Mutating an antibody Fv against ribosomal protein uL14

The target is large ribosomal subunit protein uL14 from Rickettsia bellii.

Target sequence (its residues take no prefix): MIQMQSILEVADNSGAKKVMCIKVLGGSHHMVAKLGDVIVVSIKEAIPGGKVKKGDVYKGVIVRTKTGVVRADGSTIKFDKNALVLLNKQDEPIGTRVFGPVTRELRAKKYVRIMSLAEEVL

Starting Fv (heavy chain H:, light chain L:, each numbered sequentially): VH: QVQLVQSGAEVKKPGASVKVSCKGSGYTSTDYLEHWVRQAPGQRLEWIGEILTAFDLTYYNQKFKGRVTLTVDISASTAYMELSSLRSEDTAVYYCARTYFDEDPRQRMAVWGQGTLVTVSS VL: DVVMTQSPLSLPVTPGEPASISCRSSQSLVNSDGINFLNWYLQKPGQSPQLLIYGASNRFSGVPDRFSGSGSGTDFTLKISRVEAEDVGVYYCMQGYEEPFTFGQGTKVEIK

Predicted complex (target, then binder):
């Protein structure tokens, strides 16, 4: 589960490598974020000279979780690591490419652009 | 090294408003959480709310909802707290405090201003 | 709101002796990763609060090693191994787990 202090990997080419959750959005006393939720993060590790730097604050959409998602047929899609894609203030991806797989559940959250940038949609 | 300097003491009548400023120095990032906390005579510290500078995202203690407004002037590294419809029980020392994200964000309210006494009397 | 309860509320101490302050929360402050959202602050006479301990047990930069924190979930302790004259003031625990963030009543530490 993604909560405050959770470390996530960045699944885009924004230049950020790792982020830390500093706030979960989506309602009063909302403490836990799931796949497809938007969180506020601080950059913990980034490529020198990139678009983002350590200590910067961004929104991000969770694209992979260790707990995964359960589908209508009872199957579960889980991942080895928690990952997100960074968003700008217009809620658009900062990067131009999304690494690794994402899930079709992102479509219901209106993140079709993230799905289009990903190499694989499960 | 990092310092927060608050505006001076204020004396107000019931029903008035007060605006307290908090200017930071010694820190170069513009992304931080600005907190406001008060301490009435003989009472415990009481958290008023916070503003996340990256998105002007505010969170208020419900006790003050509708009476408090938090703002920030990023270029001046100055945060403001305005409290309206003052009552005698609002007499307190008001503190600003900051959480920076290039350190461990569990170091919540690591830097404090010197406090601003607001006295509400008729 | 999460209620924070400190004990004792007044703690007279002899310099050089240990001191211990208890803090209890009305709900658990630990997340699923084992991180506790409990901080300790000291407010010296005439001063604003200063951070001593974060995450239940981590000393903030510049805090002497005679200060230590322990505990998890709902029960937390701040210990001072050898109280010095500069340690007098009011100690507060604070939970940062759920907004609004809330403080304990304070424990006034003073020299006997």
């Amino acid at each position: 589960m993604i909560q405050m202090q959770s470390i996530l990997e960045v699944a885009d080419n924004s230049g950020a490598k790792k982020v830390m959750c500093i706030k979960v959005l989506g309602g009063s006393h909302h403490m836990v974020a799931k796949l497809g939720d938007v969180i506020v993060v601080s950059i913990k590790e980034a490529i020198p000279g990139g678009k983002v730097k350590k200590g910067d604050v961004y929104k991000g959409v969770i694209v992979r979780t260790k707990t995964g998602v359960v589908r209508a047929d009872g199957s579960t899609i889980k991942f080895d690591k928690n990952a997100l894609v960074l968003l700008n203030k217009q809620d658009e991806p900062i990067g131009t490419r999304v690494f690794g797989p994402v899930t079709r559940e992102l479509r219901a959250k209106k993140y079709v652009r993230i799905m289009s940038l990903a190499e694989e949609v499960l | 090294q990092v310092q927060l300097v608050q505006s001076g003491a204020e004396v107000k009548k019931p029903g008035a408003s007060v605006k307290v400023s908090c200017k930071g120095s010694g820190y170069t990032s513009t992304d931080y959480l600005e907190h406001w906390v008060r301490q009435a005579p003989g009472q415990r510290l009481e958290w008023i709310g916070e503003i996340l500078t990256a998105f002007d995202l505010t969170y208020y203690n419900q006790k003050f909802k509708g009476r408090v407004t938090l703002t920030v002037d990023i270029s001046a590294s100055t945060a403001y707290m305005e409290l309206s419809s003052l009552r005698s029980e609002d007499t307190a020392v008001y503190y600003c405090a900051r959480t920076y994200f290039d350190e461990d964000p569990r170091q919540r309210m690591a830097v404090w201003g010197q406090g601003t006494l607001v006295t509400v009397s008729s | 709101d999460v209620v924070m309860t400190q004990s004792p509320l007044s703690l007279p101490v002899t310099p050089g002796e240990p001191a211990s302050i208890s803090c209890r929360s009305s709900q658990s402050l630990v997340n699923s990763d084992g991180i506790n959202f409990l901080n300790w602050y000291l407010q010296k006479p005439g001063q604003s609060p200063q951070l001593l301990i974060y995450g239940a047990s981590n000393r903030f930069s510049g805090v002497p090693d005679r200060f230590s924190g322990s505990g998890s979930g709902t029960d937390f302790t701040l210990k001072i191994s050898r109280v010095e004259a500069e340690d007098v003031g009011v100690y507060y625990c604070m939970q940062g787990y759920e907004e609004p963030f809330t403080f304990g009543q304070g424990t006034k530490v003073e020299i006997k």

Every complex described here is a computed model, and every binding outcome is a prediction rather than a measurement.

How does the H:Asp31Asn/L:Ser32Asp mutant fare compared with the starting design, our first baseline?

Prediction: It probably fares worse. In CDR-H1, H:Asn31 removes a negative charge near target Asp56 but gives up a hydrogen bond to the Val57 backbone. In CDR-L1, L:Asp32 trades a side-chain hydrogen bond with Gln3 for one with the Met1 backbone. Either mutation could be responsible. Only a mutant that beats the baseline replaces it, so both are dropped.

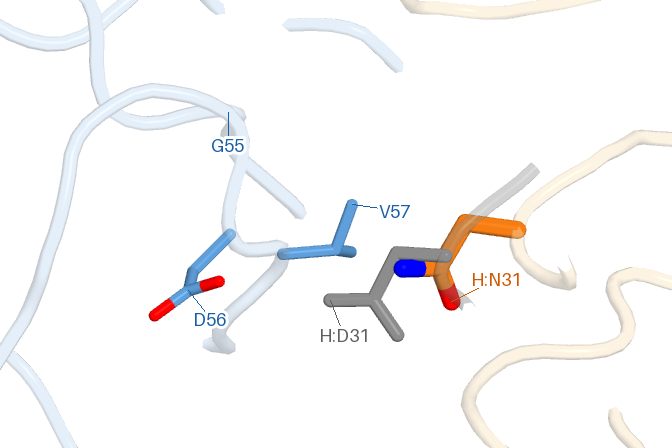
H:Asp31Asn beside Asp56 and Val57, with the old side chain gray, the new one orange and target residues blue. Dashes in these pictures mark polar contacts in a single prediction; only those that persist from model to model count as bonds in the text.

Can H:Ser29Glu/H:Leu52Gly/H:Arg106His be regarded as beneficial for engaging the target?

Prediction: No, it is highly detrimental. In the baseline, H:Leu52 rests against target Val57 and H:Arg106 against Gln5, while H:Ser29 has no lasting contact. Glycine removes a hydrophobic side chain and may loosen CDR-H2, but the mutant cannot be placed reliably on the target, so the cause is uncertain.

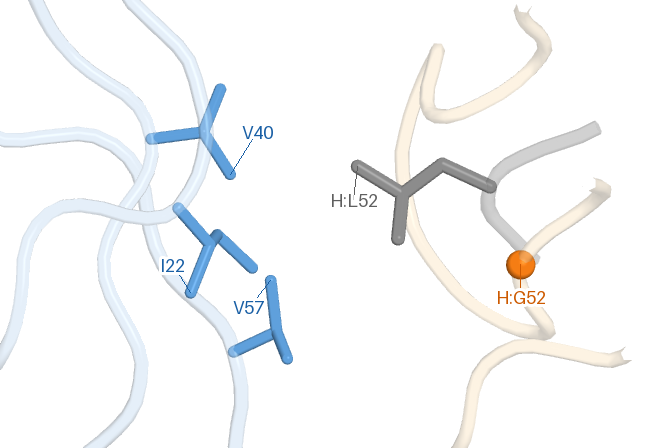
H:Leu52Gly with target Ile22, Val40 and Val57.

Does L:Phe101Arg help or hurt?

Prediction: Neither. This CDR-L3 phenylalanine makes no consistent contact. Arginine brings a positive charge near target Lys23, and the salt bridge from H:Glu50 to that lysine disappears, while H:Pro105 gains contact with Ile22. The interface seems able to absorb that exchange.

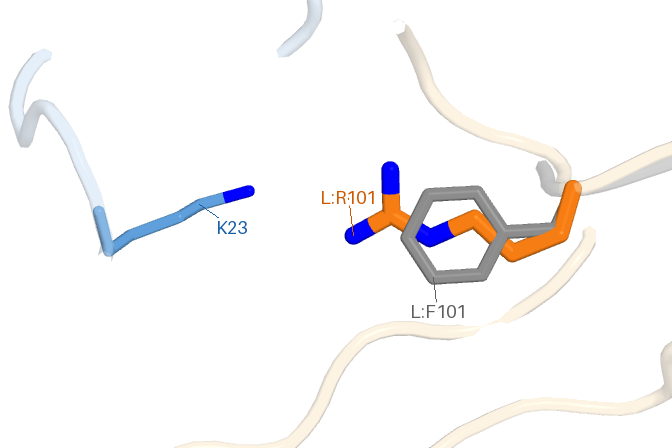
L:Phe101Arg with target Lys23.

How does H:Pro105Tyr fare against the baseline?

Prediction: It fares about equally. The CDR-H3 proline lies against target Met20. Tyrosine instead reaches Met4 and Ile22 and hydrogen-bonds to the Ile22 backbone. One hydrophobic contact apparently substitutes for another without a net gain, and proline stays.

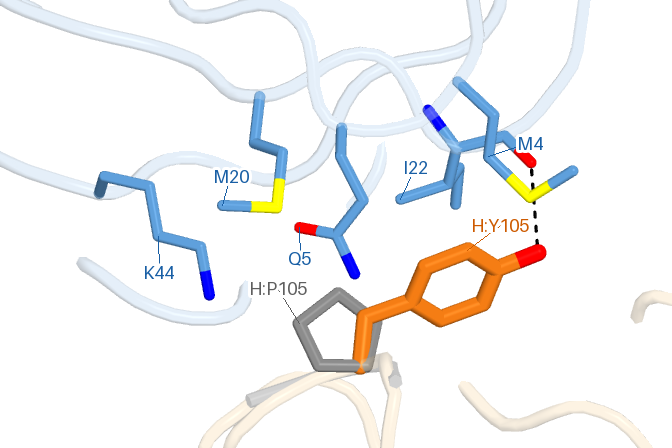
H:Pro105Tyr among target Met4, Met20 and Ile22.

Is H:Ala54Met beneficial for engaging the target?

Prediction: No, it is detrimental. In CDR-H2, alanine touches target Val57 while its backbone hydrogen-bonds to Lys89. Methionine keeps the Val57 contact but loses the bond, which suggests that the longer side chain shifts how the loop sits.

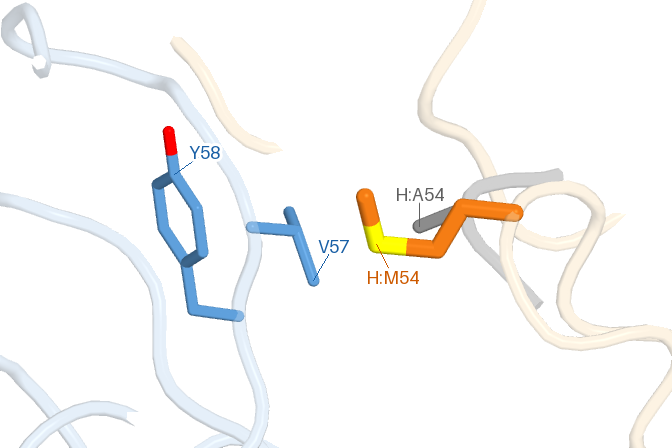
H:Ala54Met beside target Val57 and Tyr58.

Does H:Phe55Ala help or hurt?

Prediction: It hurts. The CDR-H2 ring lies across target Tyr58, Lys59 and Lys89, whereas alanine reaches only Lys59. Lysine offers a long hydrocarbon stem as well as a charge, and a methyl group is probably too small to cover this surface.

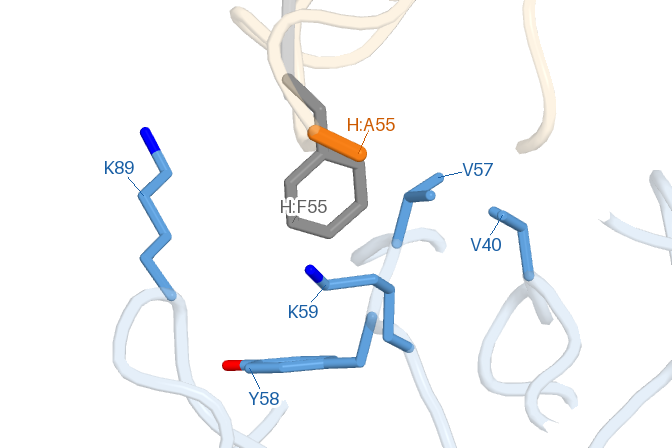
H:Phe55Ala with target Tyr58, Lys59 and Lys89.

How does the H:Phe55Leu/L:Phe37Tyr mutant compare with the baseline?

Prediction: It comes out about level. H:Leu55 leaves target Tyr58 and Lys89 but keeps Lys59 and adds Val40, so it may supply the bulk that alanine lacks. L:Tyr37 stays against Met4, loses Gln5 and hydrogen-bonds to the Met4 backbone, while L:Asn31 loses its own bond there.

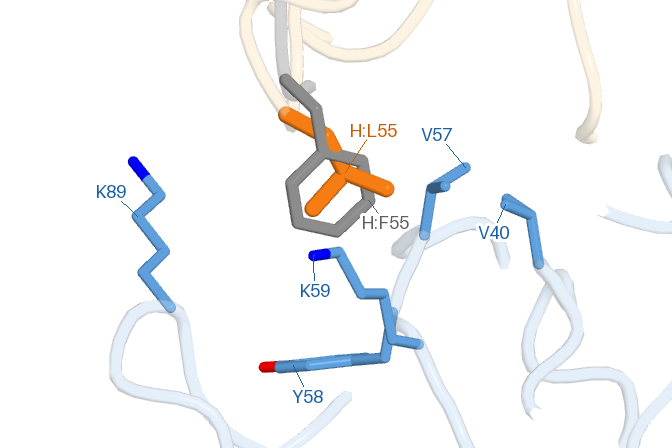
H:Phe55Leu with target Val40, Tyr58, Lys59 and Lys89.

Can H:Asp31Leu/H:Glu50Ile/L:Asp33Leu be counted as beneficial?

Prediction: No, it is severely detrimental, and no dependable model of the complex emerges. The hydrophobic replacements cannot form the hydrogen bond from H:Asp31 to the target's Val57 backbone or the salt bridge from H:Glu50 to Lys23. L:Asp33 only grazes Gln3 and Ser6 in the baseline. Losing several polar groups together is a plausible cause, though none can be singled out.

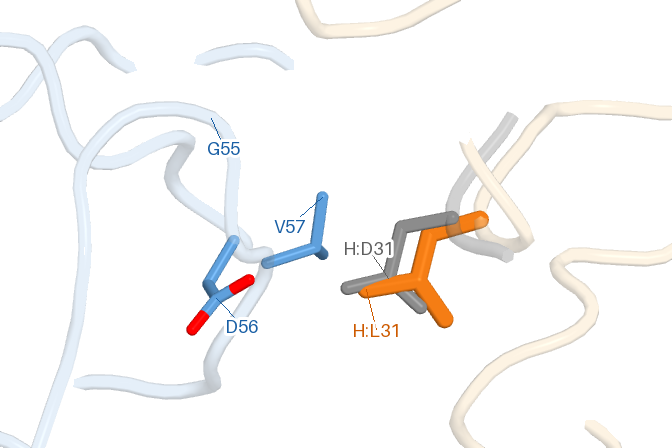
H:Asp31Leu near target Gly55, Asp56 and Val57.

Does H:Phe55Met/H:Asp102Ser/L:Ser32Tyr help or hurt?

Prediction: Neither. H:Met55 gives up target Lys89 but spreads over Val40, Val57, Tyr58 and Lys59, again suggesting that hydrophobic bulk matters more than a ring. H:Ser102, like the aspartate, merely brushes Lys54 and Gly55. L:Tyr32 keeps its backbone bond to Gln3 and exchanges the serine's side-chain bond for packing against Met1, Gln3 and Val32.

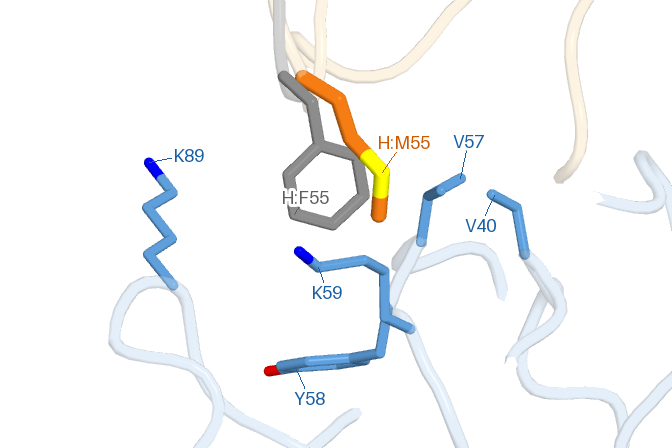
H:Phe55Met with target Val40, Val57, Tyr58 and Lys59.

How does H:Ala54Asp/L:Asp33Asn/L:Ile35Tyr fare relative to the baseline?

Prediction: It fares worse. H:Asp54 gains a salt bridge with target Lys89, L:Asn33 gains a hydrogen bond to Ser6, and L:Tyr35 keeps the contact with Gln5. However, H:Asp54 no longer touches Val57, and H:Asp31 loses its bond to that residue's backbone. The disturbance around Val57 may outweigh the new polar contacts.

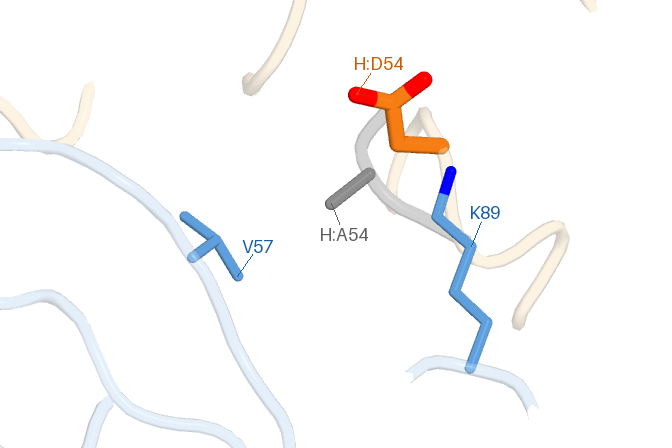
H:Ala54Asp with target Val57 and Lys89.

Is L:Asn36Ile/L:Glu98Gln beneficial for engaging the target?

Prediction: Yes, it is beneficial, and this mutant becomes the baseline. In CDR-L3, L:Gln98 settles against target Met31, where glutamate had no stable contact, and elsewhere H:Asp104 gains a hydrogen bond to Gln5. A neutral amide may sit beside methionine more easily than a charge does. L:Ile36, like the asparagine, has no regular contact but could influence loop shape, so the credit cannot be divided.

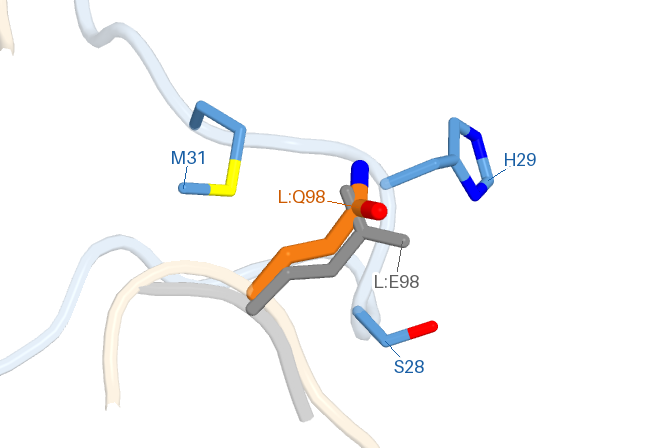
L:Glu98Gln with target Ser28, His29 and Met31.

Does L:Glu99Leu help or hurt?

Prediction: Neither. The glutamate's salt bridge with target Lys23 is lost, and leucine hardly reaches the lysine. This bridge may be worth little, or new contacts from H:Leu52 to Ile22 and from the H:Asp102 backbone to Lys54 may compensate.

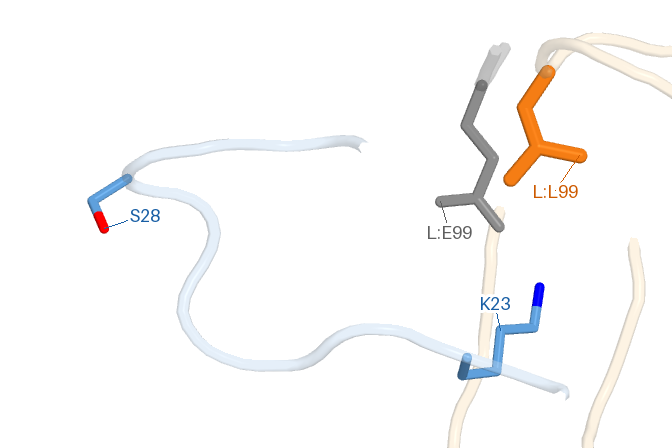
L:Glu99Leu near target Lys23 and Ser28.

How does the H:Asp31Trp/L:Glu99Gln mutant fare against the baseline?

Prediction: It fares far worse. H:Trp31 leans on target Asp56 and Val57 without the aspartate's bond to the Val57 backbone, and L:Gln99 loses the Lys23 salt bridge. Hydrogen bonds from H:Phe101 to Lys44 and from L:Asn31 to Met4 also vanish. Since L:Glu99Leu is tolerated, the bulky tryptophan is the likelier cause.

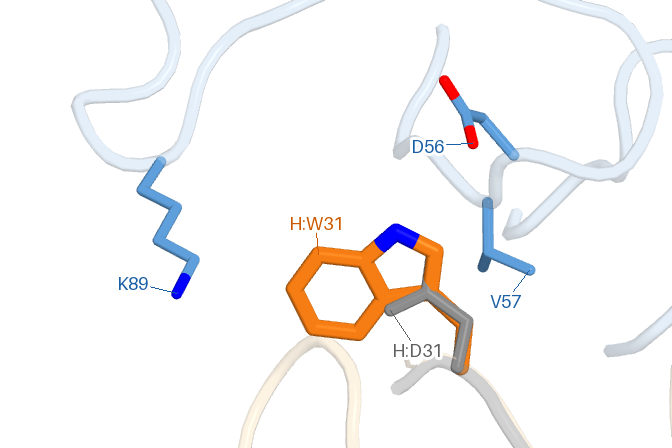
H:Asp31Trp with target Asp56, Val57 and Lys89.

Can H:Leu52Ile be regarded as beneficial?

Prediction: No, it is probably detrimental. In this baseline leucine only skims target Val40, whereas isoleucine packs against it and H:Phe55 gains contact with Lys89. These added contacts do not explain the result.

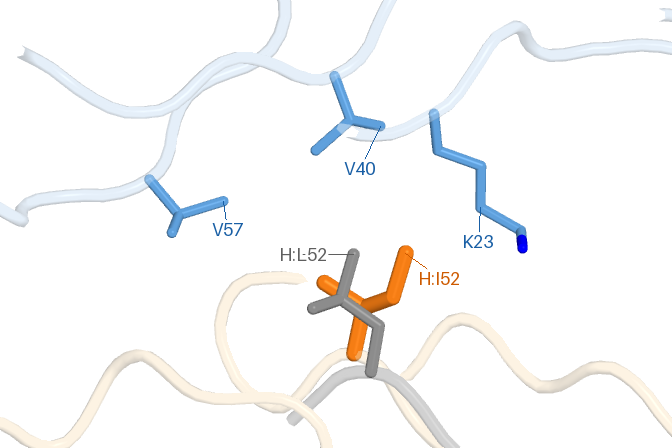
H:Leu52Ile among target Lys23, Val40 and Val57.

Does L:Asn31His/L:Ser32Leu help or hurt?

Prediction: It hurts. L:His31 hydrogen-bonds to target Gln3 instead of the Met4 backbone. L:Leu32 packs against Gln3 but, lacking serine's hydroxyl, bonds to it only through the backbone. L:Phe37 also loses contact with Gln5. The altered hydrogen bonds may weaken the modeled hold of CDR-L1 on the target's N-terminal stretch.

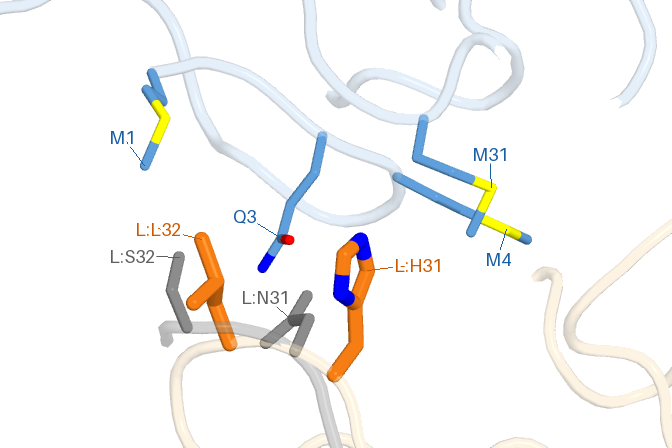
L:Asn31His/L:Ser32Leu with target Met1, Gln3 and Met4.

How does L:Asn31Gln fare compared with the baseline?

Prediction: It fares better and is carried forward. Glutamine preserves both the packing against target Gln3 and the hydrogen bond to the Met4 backbone. Target Gln5 loses L:Phe37 but gains packing from H:Pro105 and a hydrogen bond from H:Arg106. The extra methylene may let the amide hold its bond while CDR-H3 settles more favorably.

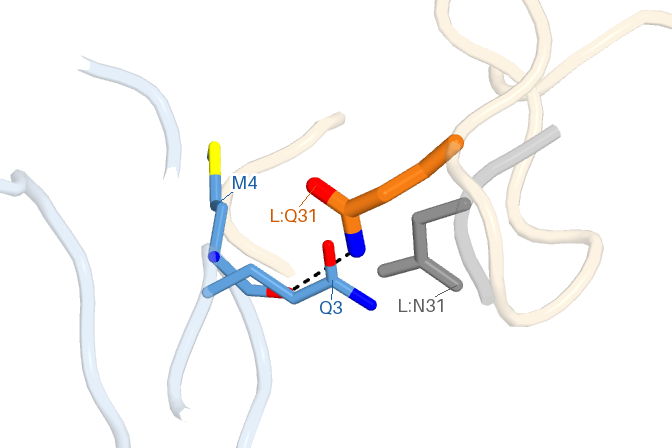
L:Asn31Gln beside target Gln3 and Met4.

Is H:Leu57Gln/H:Arg106Gln beneficial for engaging the target?

Prediction: No, it is detrimental. H:Leu57 lies against target Lys23, a contact that glutamine does not sustain. H:Gln106 still touches Gln5 but lacks arginine's hydrogen bond, and H:Asp104 loses its bond to Gln5 too. The lost packing, the lost bonds or both could account for the decline.

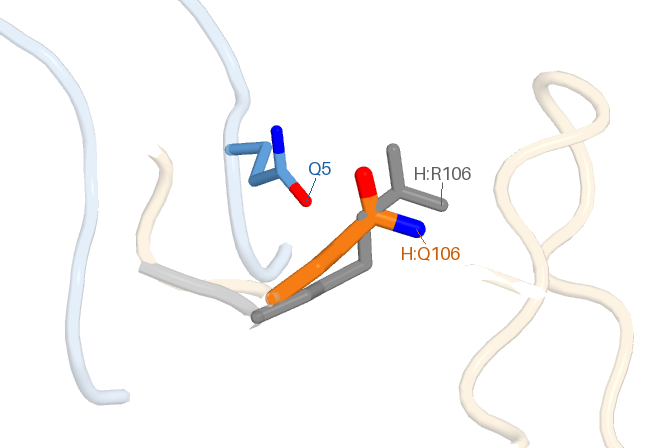
H:Arg106Gln with target Gln5.

Does H:Leu52Ile/H:Arg106Asp/L:Asp33Glu help or hurt?

Prediction: It helps, and all three mutations are kept. H:Ile52 moves from target Val57 to Lys23 and Val40. H:Asp106 leaves Gln5 for a salt bridge with Lys44. L:Glu33 touches and hydrogen-bonds to Ser6, where the shorter aspartate only grazed Gln3. Because H:Leu52Ile alone is probably unfavorable on an earlier baseline, the acidic residues are plausible sources of the gain, but neither is tested by itself.

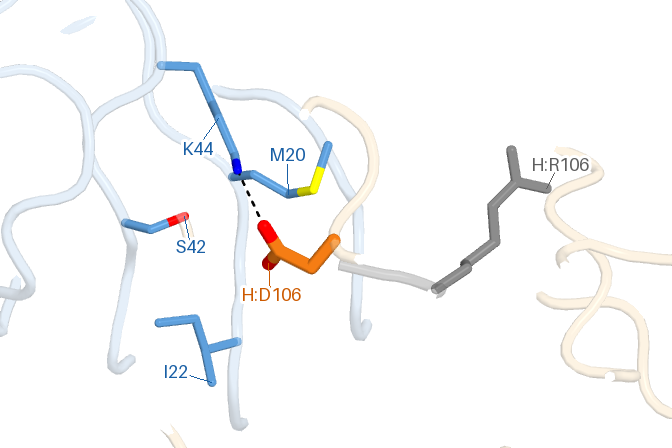
H:Arg106Asp with target Met20, Ile22, Ser42 and Lys44, the old binder overlaid on the new pose.

This mutant is the best design overall, with a confidently modeled interface and a predicted standing far above the start. It carries H:Leu52Ile/H:Arg106Asp/L:Asn31Gln/L:Asp33Glu/L:Asn36Ile/L:Glu98Gln.

Final Fv: VH: QVQLVQSGAEVKKPGASVKVSCKGSGYTSTDYLEHWVRQAPGQRLEWIGEIITAFDLTYYNQKFKGRVTLTVDISASTAYMELSSLRSEDTAVYYCARTYFDEDPDQRMAVWGQGTLVTVSS VL: DVVMTQSPLSLPVTPGEPASISCRSSQSLVQSEGIIFLNWYLQKPGQSPQLLIYGASNRFSGVPDRFSGSGSGTDFTLKISRVEAEDVGVYYCMQGYQEPFTFGQGTKVEIK

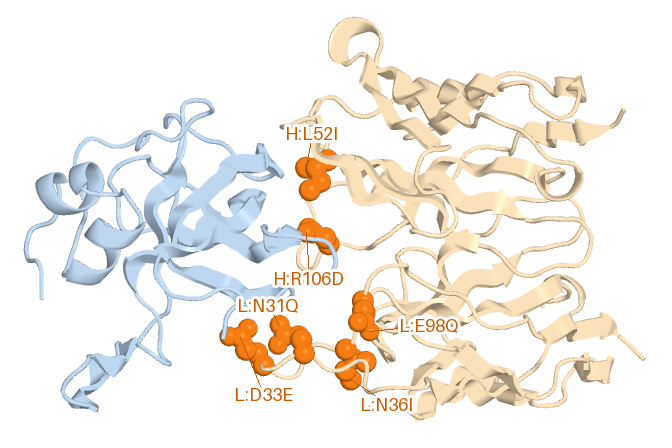
The whole final complex, with the target pale blue, the binder pale orange and side chains that differ from the start as orange spheres.

The predictions favor a heavy chain that covers the target's strands around Ile22, Val40 and Val57 with hydrophobic side chains, including H:Ile52 and H:Phe101. They prefer a small residue at H:54 and a sizeable one at H:55, where phenylalanine, leucine and methionine all appear to serve. Around this patch, the favored design has H:Asp31 bonding to the Val57 backbone, H:Glu50 pairing with Lys23 and H:Asp106 pairing with Lys44.

On the light chain, they favor polar side chains that reach the target's N-terminal residues. The clearest case is L:Gln31 at the Met4 backbone, accompanied by L:Ser32 at Gln3 and L:Glu33 at Ser6. Neutral L:Gln98 beside Met31 is favored together with L:Ile36, while H:105, L:99 and L:101 tolerate the replacements tried.

The predictions argue against enlarging H:Ala54 or trimming H:Phe55 to alanine. Less directly, from combined mutations, they discourage replacing H:Asp31 or H:Leu57, putting glycine at H:52, or making several acidic residues hydrophobic at once. They also suggest that a new salt bridge or extra packing is no assurance of improvement, particularly when a hydrogen bond to the target's backbone is lost along the way.